# Recognition of a bacterial cytochrome c by a nanobody

Target, bacterial cytochrome c: MTRHVVTLALLLASPLAFAQDQGKALYTANCMACHGAKGDGNGPAAIALDPKPRSFSDAAFWEGKTNEDIKKVIKTGKPGTAMAPFPQLSDADVAALTTYLRTFEPKP

Starting nanobody, numbered sequentially along the chain: QVQLQESGGGLVQAGGSLRLSCVASGRIPENDTKVWFRQAPGKERKFVAAIMVFQTIYAESVKGRFTISRDNAKNTVHLQMNSLKPEDTAVYYCHSDGGLDDEEYWGKGTQVTVSS

The predicted pose of the binder on its target:
Amino acid sequence: MTRHVVTLALLLASPLAFAQDQGKALYTANCMACHGAKGDGNGPAAIALDPKPRSFSDAAFWEGKTNEDIKKVIKTGKPGTAMAPFPQLSDADVAALTTYLRTFEPKP
Amino acid sequence: QVQLQESGGGLVQAGGSLRLSCVASGRIPENDTKVWFRQAPGKERKFVAAIMVFQTIYAESVKGRFTISRDNAKNTVHLQMNSLKPEDTAVYYCHSDGGLDDEEYWGKGTQVTVSS
């Protein structure tokens, strides 16, 4: 009884739940001021930016985008804009953040 | 139970300086994003500056004059305001979006008055 209960409890603390929390925390700390809590490009700092921040709620943005395209932008930024590179984020952090950004993609 | 308290406002002549502080209490992530807004009488609240983990952002009207900084040991964010102009006159608010709990937190504001 106790050995099977311990095994079942470990499965309930899945790695997927940790990845979602990490991605949201990274977004809040690094992205939200510009891209907004809803990912709509209307964060509190957005009015100060030219060009305006990307909306992740725009279906056209996601057309043809791979996770590797997203990770590249996070790592290298967009030269000539306020979207600075984040070379200090680990590959695991960048992956978690990318997964969280996908949650803003409009569903058909 | 997150509370934000602004201080450091006052009356200053044009060309002068003030340093605002925003002290956070309660459970706030160390790397929480803080934003300064200001609101002149009869106007909408406007963005002034933001500080994130690796980046600061400024409204165009304050670039080169205002500096936002953070002292994580004291849960404090500062806004150093130099070369003040009468159009900087406003109530200055500190804002935090609270991170994972999806709550927005606002201070009560501190008045800045710049006389000509």
């Amino acid at each position: 009884m106790t050995r099977h209960v311990v095994t079942l409890a470990l499965l309930l603390a899945s790695p997927l739940a940790f990845a979602q929390d990490q991605g949201k925390a990274l977004y809040t700390a690094n992205c939200m001021a510009c891209h907004g809590a809803k990912g709509d490009g209307n964060g509190p700092a957005a009015i100060a930016l030219d060009p305006k921040p990307r909306s992740f709620s725009d279906a056209a943005f996601w057309e043809g985008k791979t996770n590797e395209d997203i990770k590249k932008v996070i790592k290298t930024g967009k030269p000539g804009t306020a979207m600075a590179p984040f070379p200090q984020l680990s590959d695991a952090d960048v992956a978690a953040l990318t997964t969280y950004l996908r949650t803003f993609e409009p569903k058909p | 139970q997150v509370q934000l308290q602004e201080s450091g406002g006052g009356l200053v002549q044009a060309g002068g300086s003030l340093r605002l502080s925003c002290v956070a209490s309660g459970r706030i992530p160390e790397n929480d994003t803080k934003v300064w807004f200001r609101q002149a009488p009869g106007k909408e609240r406007k963005f002034v500056a933001a500080i994130m983990v690796f980046q600061t952002i400024y409204a165009e009207s304050v670039k080169g004059r205002f500096t936002i900084s953070r002292d994580n040991a004291k849960n404090t964010v500062h806004l150093q305001m130099n070369s003040l102009k009468p159009e900087d006159t406003a109530v200055y608010y500190c804002h935090s979006d609270g991170g994972l709990d999806d709550e927005e937190y606002w201070g009560k504001g501190t008045q800045v008055t710049v006389s000509s």

All structures and outcomes here are computed predictions, untested by experiment.

## 1. Met52Trp

The modelled interface deteriorates with Met52Trp in CDR2. Methionine rests against the target's Ala33, whereas the tryptophan design cannot be placed reliably. A large, rigid ring may not fit where a flexible chain does.

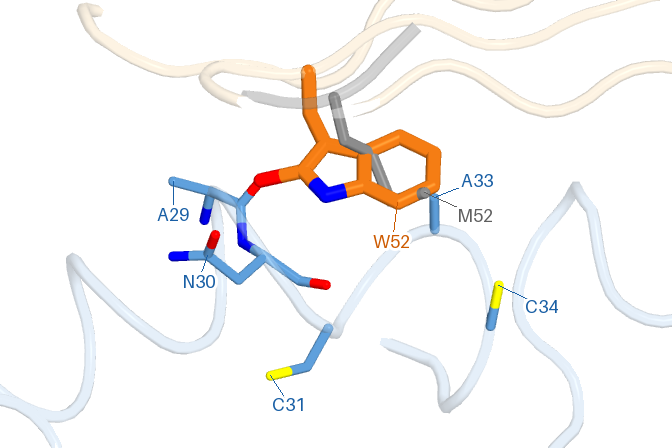
Met52Trp near target Ala29, Ala33 and Cys34, with the old side chain gray, the new one orange and target residues blue. These views use one predicted model apiece and draw its polar contacts as dashes; the text counts only contacts that most of the models share.

## 2. Gly99Ser

Gly99Ser, in CDR3, leaves the prediction essentially unchanged. Glycine only grazes the target's Thr28, and the serine design's position is too uncertain to show what the hydroxyl does. The parent sequence stays.

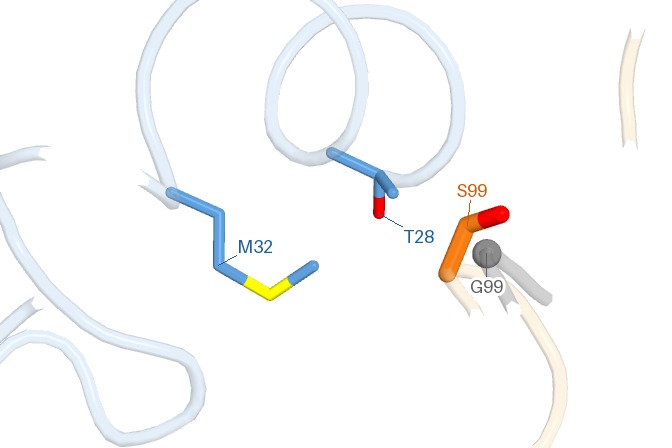
Gly99Ser beside target Thr28 and Met32.

## 3. Ile57Tyr

The calculation disfavors Ile57Tyr in CDR2. Isoleucine fits against a nonpolar patch formed by the target's Cys34, Ala45 and Leu49. Tyrosine yields no dependable binding geometry, perhaps because its long, flat side chain matches that patch poorly.

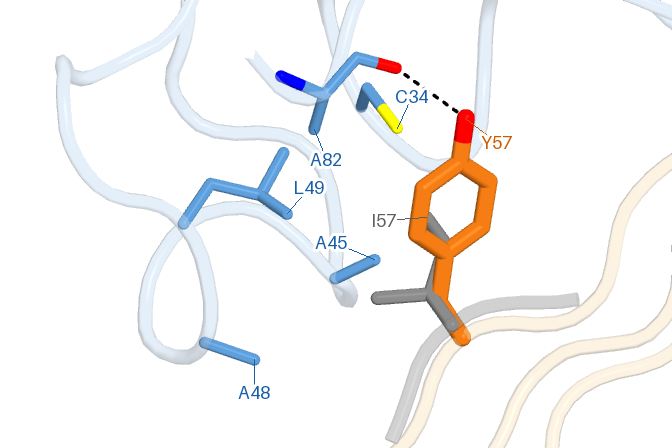
Ile57Tyr with target Cys34, Ala45 and Leu49.

## 4. Thr33Arg

For Thr33Arg in CDR1, the predicted effect is negative. Threonine hydrogen-bonds to the target backbone at Thr28 and Ala29, while arginine leaves the complex poorly defined. So close to a helix, there may be little room for a long, charged side chain.

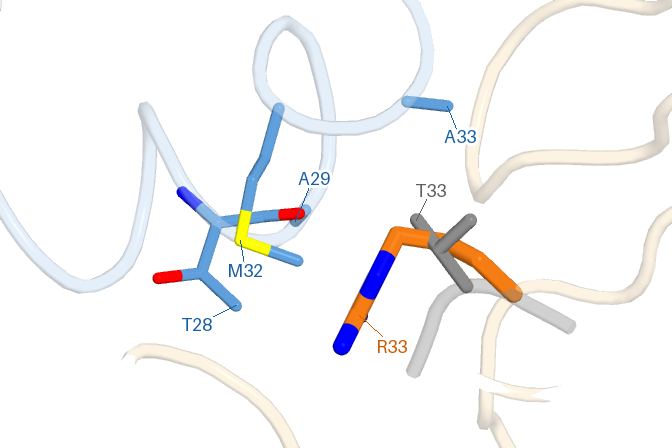
Thr33Arg near target Thr28, Ala29, Met32 and Ala33.

## 5. Ile57Glu + Leu100Glu

Ile57Glu + Leu100Glu, in CDR2 and CDR3 respectively, is computed to be unfavorable. Both mutations replace hydrocarbon with charge: Ile57 meets the nonpolar target patch, and Leu100 lies against the target's Lys24 and Ala25. No clear arrangement emerges. Burying a carboxylate at 57 could be costly, but the two effects cannot be separated.

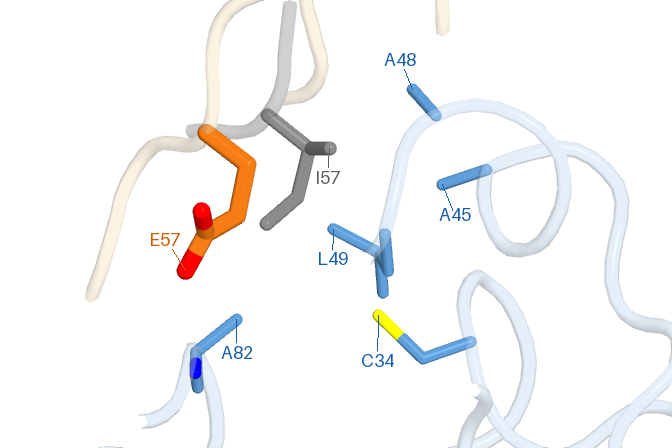
Ile57Glu with target Cys34, Ala45 and Leu49.

## 6. Asn31Arg + Phe54Pro

With Asn31Arg in CDR1 and Phe54Pro in CDR2, the modelled interface deteriorates. Asn31 only brushes the target's Ala29, whereas Phe54 lies against target Asn30, Phe86 and Gln88. The new design has no well-defined placement. Losing the aromatic ring is a plausible cause, though arginine may contribute.

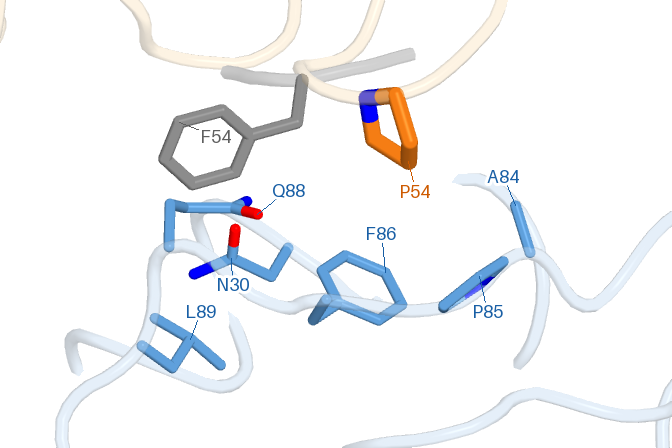
Phe54Pro near target Asn30, Phe86 and Gln88.

## 7. Met52His + Asp97Arg

Met52His in CDR2 plus Asp97Arg in CDR3 is computed to be roughly neutral. His52 retains contact with the target's Ala33, adds Met32 and hydrogen-bonds to the Thr28 backbone. Arg97 gives up aspartate's contact with target Met32, instead meeting Pro44 and bonding to the Asn42 backbone.

The nanobody shifts, gaining contacts through its Asn31, Thr33 and Gln55, while its Val35 and Phe47 leave the target's Pro44 and Phe47 also leaves Ala45. Gains and losses apparently cancel, and the parent sequence is retained.

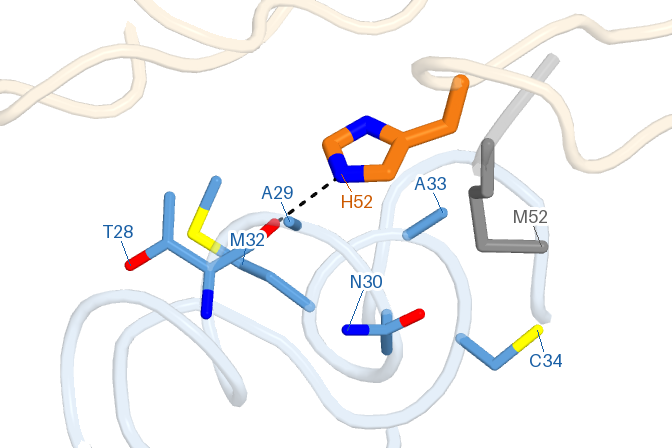
Met52His with target Thr28, Met32 and Ala33.

## 8. Ile57Pro

Ile57Pro is disfavored by the calculation. Isoleucine's packing against target Cys34, Ala45 and Leu49 gives way to an uncertain complex. Proline is nonpolar too, but shorter and more restrictive of the backbone, so shape probably matters here alongside hydrophobicity.

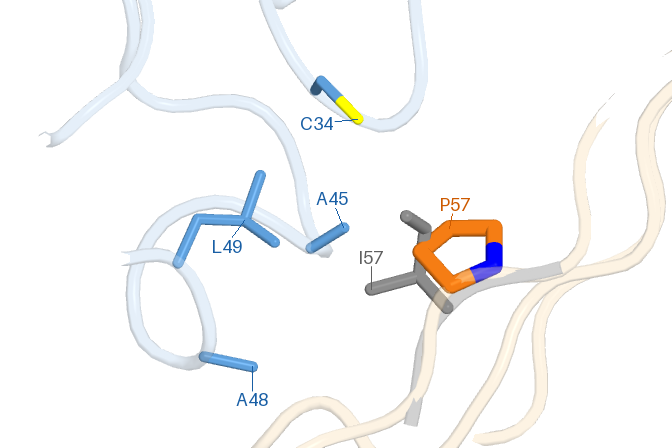
Ile57Pro near target Cys34, Ala45 and Leu49.

## 9. Thr33Pro

The modelled interface improves greatly with Thr33Pro. Threonine's hydrogen bonds to the target backbone disappear, and proline nestles against target Thr28, Met32 and Ala33. Its compact ring seems to suit this helical surface better than threonine or arginine, and may also stiffen CDR1. Although the binder's Phe54 loses target Phe86 and its Leu100 loses Lys24, this design becomes the parent sequence.

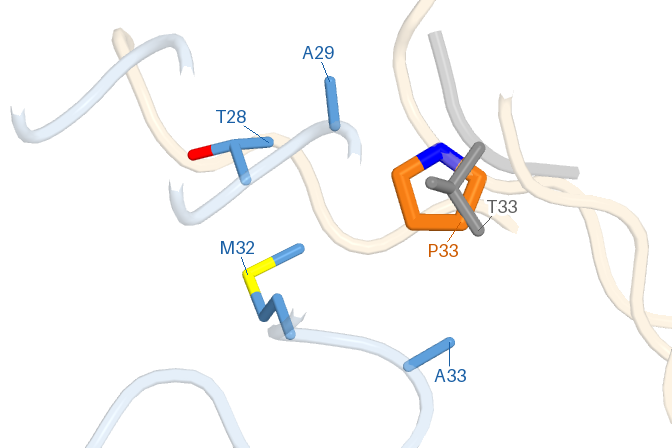
Thr33Pro with target Thr28, Met32 and Ala33.

## 10. Val53Tyr

Val53Tyr, in CDR2, has a negative predicted effect. Valine now makes only glancing contact with the target's Ala29 and Asn30. Tyrosine packs against Ala29 and forms a backbone-to-backbone hydrogen bond with it, so the contacts alone do not explain the decline.

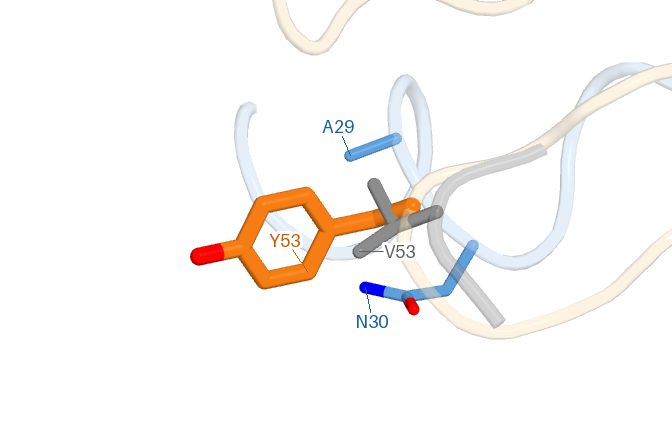
Val53Tyr beside target Ala29 and Asn30.

## 11. Ala50Pro

Ala50Pro, in CDR2, is computed to be strongly unfavorable. Alanine scarcely reaches the target's Ala45, yet the proline design has no trustworthy placement. Proline lacks a backbone NH and may distort the strand that supports the binding loop.

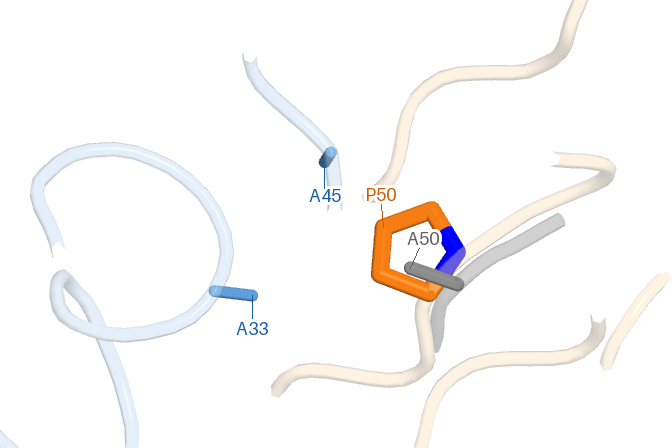
Ala50Pro near target Ala33 and Ala45.

## 12. Val53Gln

The predicted effect of Val53Gln is positive. In place of valine's marginal contacts, glutamine packs against target Ala29, bonds to it backbone to backbone and hydrogen-bonds to Asn30. The binder's Phe54 also gains contact with Asn30. Tyrosine makes the same Ala29 contacts without benefit, which points to the Asn30 interactions as the useful addition. The mutation joins the parent sequence.

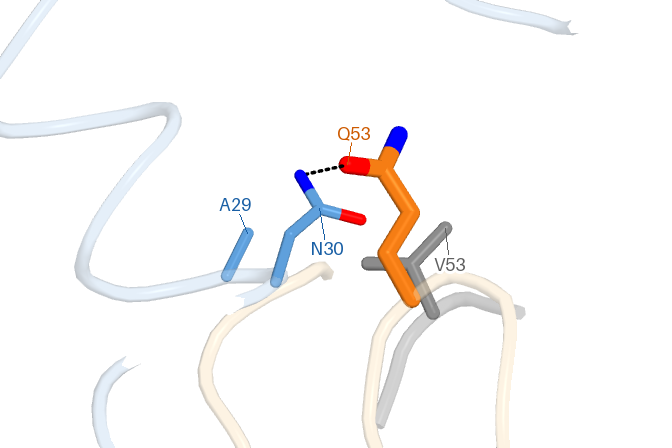
Val53Gln beside target Ala29 and Asn30.

## 13. Gln53Asn

The calculation disfavors Gln53Asn. Both interactions with target Ala29 survive, but the hydrogen bond to Asn30 does not. Asparagine carries the same amide on a chain one carbon shorter, suggesting that reach is decisive.

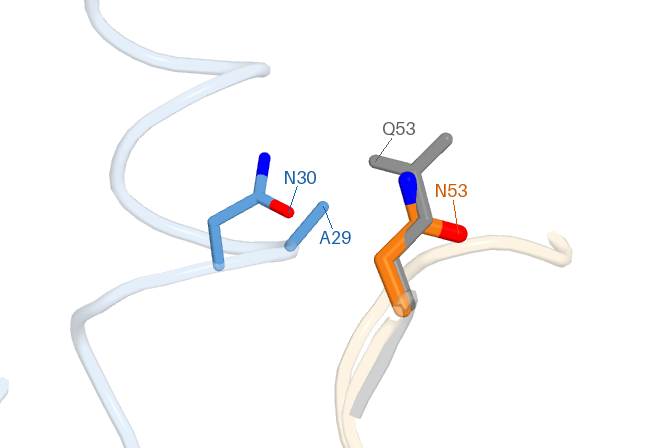
Gln53Asn beside target Ala29 and Asn30.

## 14. Phe54Leu + Gln55Tyr

The modelled interface deteriorates sharply with Phe54Leu + Gln55Tyr, both in CDR2. Leu54 keeps the parent's contacts with target Phe86 and Gln88 but loses Asn30. Tyr55 trades glutamine's hydrogen bond to the target's Ala82 backbone for one to the Pro85 backbone, and rests against Ala84 and Phe86. The new contacts apparently fail to compensate, though neither mutation can be singled out.

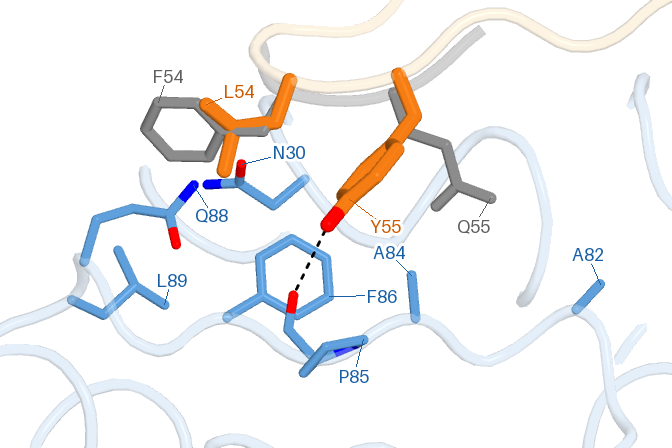
Phe54Leu + Gln55Tyr with target Asn30, Ala82, Pro85 and Phe86.

## 15. Asp32Thr + Phe54Tyr

For Asp32Thr in CDR1 plus Phe54Tyr, the predicted effect is strongly negative. The binder's residue 32 loses a faint contact with target Thr28, while Tyr54 meets the same target residues as phenylalanine: Asn30, Phe86 and Gln88. These small differences do not account for so large a drop, and either mutation could be responsible.

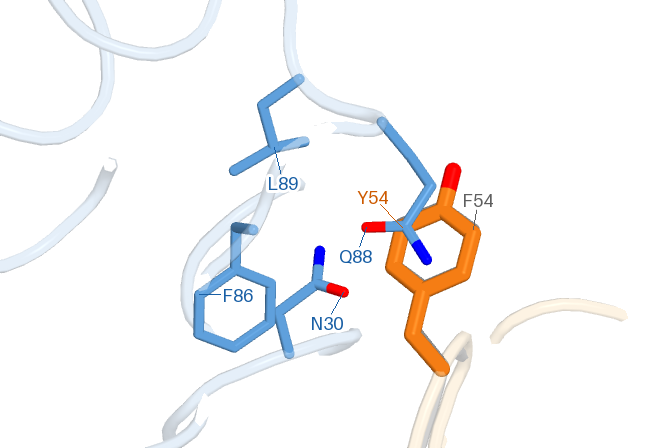
Phe54Tyr with target Asn30, Phe86 and Gln88.

## 16. Gln55Ile

Gln55Ile is computed to be unfavorable. Glutamine hydrogen-bonds to the target backbone at Ala82, whereas isoleucine has no polar side-chain group and merely skims Ala84. The lost bond is the likely cost.

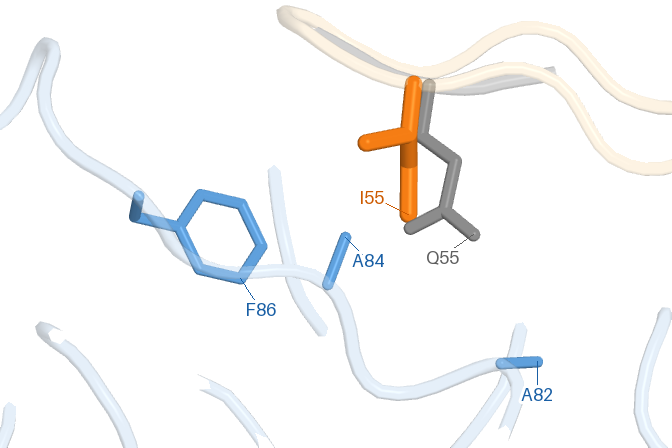
Gln55Ile near target Ala82 and Ala84.

## 17. Gln55Gly + Gly99Pro

Gln55Gly + Gly99Pro is disfavored by the calculation. Neither new residue holds a lasting contact, so Gln55's bond to target Ala82 and the Gly99 backbone's bond to target Lys24 both vanish. The binder also loses Asp102's salt bridge to Lys24 and Met52's contact with Cys34. With both CDR2 and CDR3 affected, the cost cannot be assigned to one mutation.

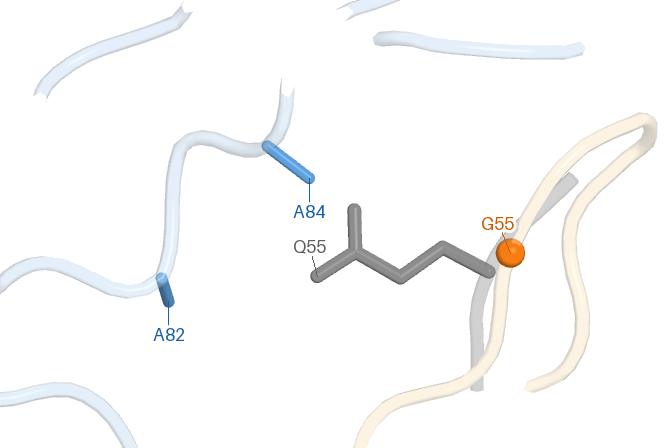
Gln55Gly near target Ala82 and Ala84.

## 18. Asp97Glu + Leu100Asp

The modelled interface improves with Asp97Glu + Leu100Asp in CDR3. Glu97 packs against the target's Met32, as aspartate does. Leu100 has only slight contact with target Lys24 and Thr28, whereas Asp100 hydrogen-bonds to Lys24 through its own backbone. An acidic residue may suit the lysine's surroundings, but neither mutation is tested alone, and both are carried forward.

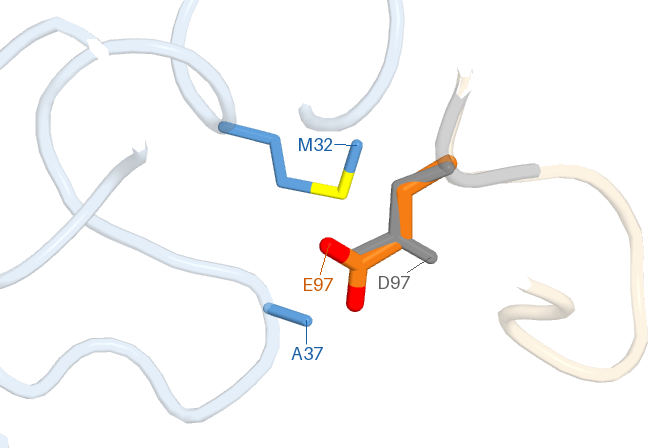
Asp97Glu near target Met32 and Ala37.

## The resulting nanobody

The best design carries Thr33Pro + Val53Gln + Asp97Glu + Leu100Asp. The calculation strongly favors it over the starting nanobody, although confidence in its interface is only moderate.

Its sequence: QVQLQESGGGLVQAGGSLRLSCVASGRIPENDPKVWFRQAPGKERKFVAAIMQFQTIYAESVKGRFTISRDNAKNTVHLQMNSLKPEDTAVYYCHSEGGDDDEEYWGKGTQVTVSS

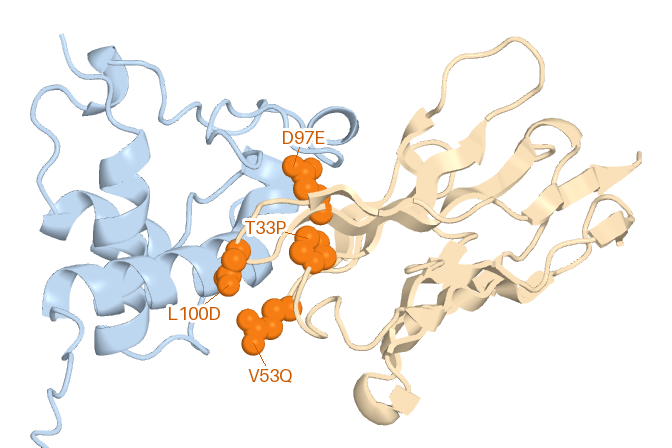
The final complex, with the target pale blue, the binder pale orange and side chains that differ from the start as orange spheres.

## What this target asks of a binder

The predictions favor a nonpolar core. The binder's Pro33, the source of the largest gain, fits against target Thr28, Met32 and Ala33, and the flexible Met52 covers Ala33 and Cys34. The branched Ile57 meets target Ala45 and Leu49. The binder's Val35 and framework Phe37 and Phe47 gather around target Pro44, with Phe47 extending to Ala45, Ile47 and Ala48.

Around this core, the predictions favor polar groups with the right reach: Gln53 for the target's Asn30, and Gln55 for its Ala82 backbone. Between them, Phe54 lies against target Asn30 and Gln88 and is best retained, although its replacements are tested only alongside other mutations. In CDR3, Glu97 and Asp100 are favored as a pair, facing target Met32 and Lys24.

The calculation argues against arginine at binder position 33, tryptophan at 52, proline at 50 or 57, tyrosine at 53 or 57, a shorter amide at 53 and isoleucine at 55. Extra contacts alone do not ensure a better prediction; side chains that match the local shape and preserve the glutamine hydrogen bonds appear to matter more.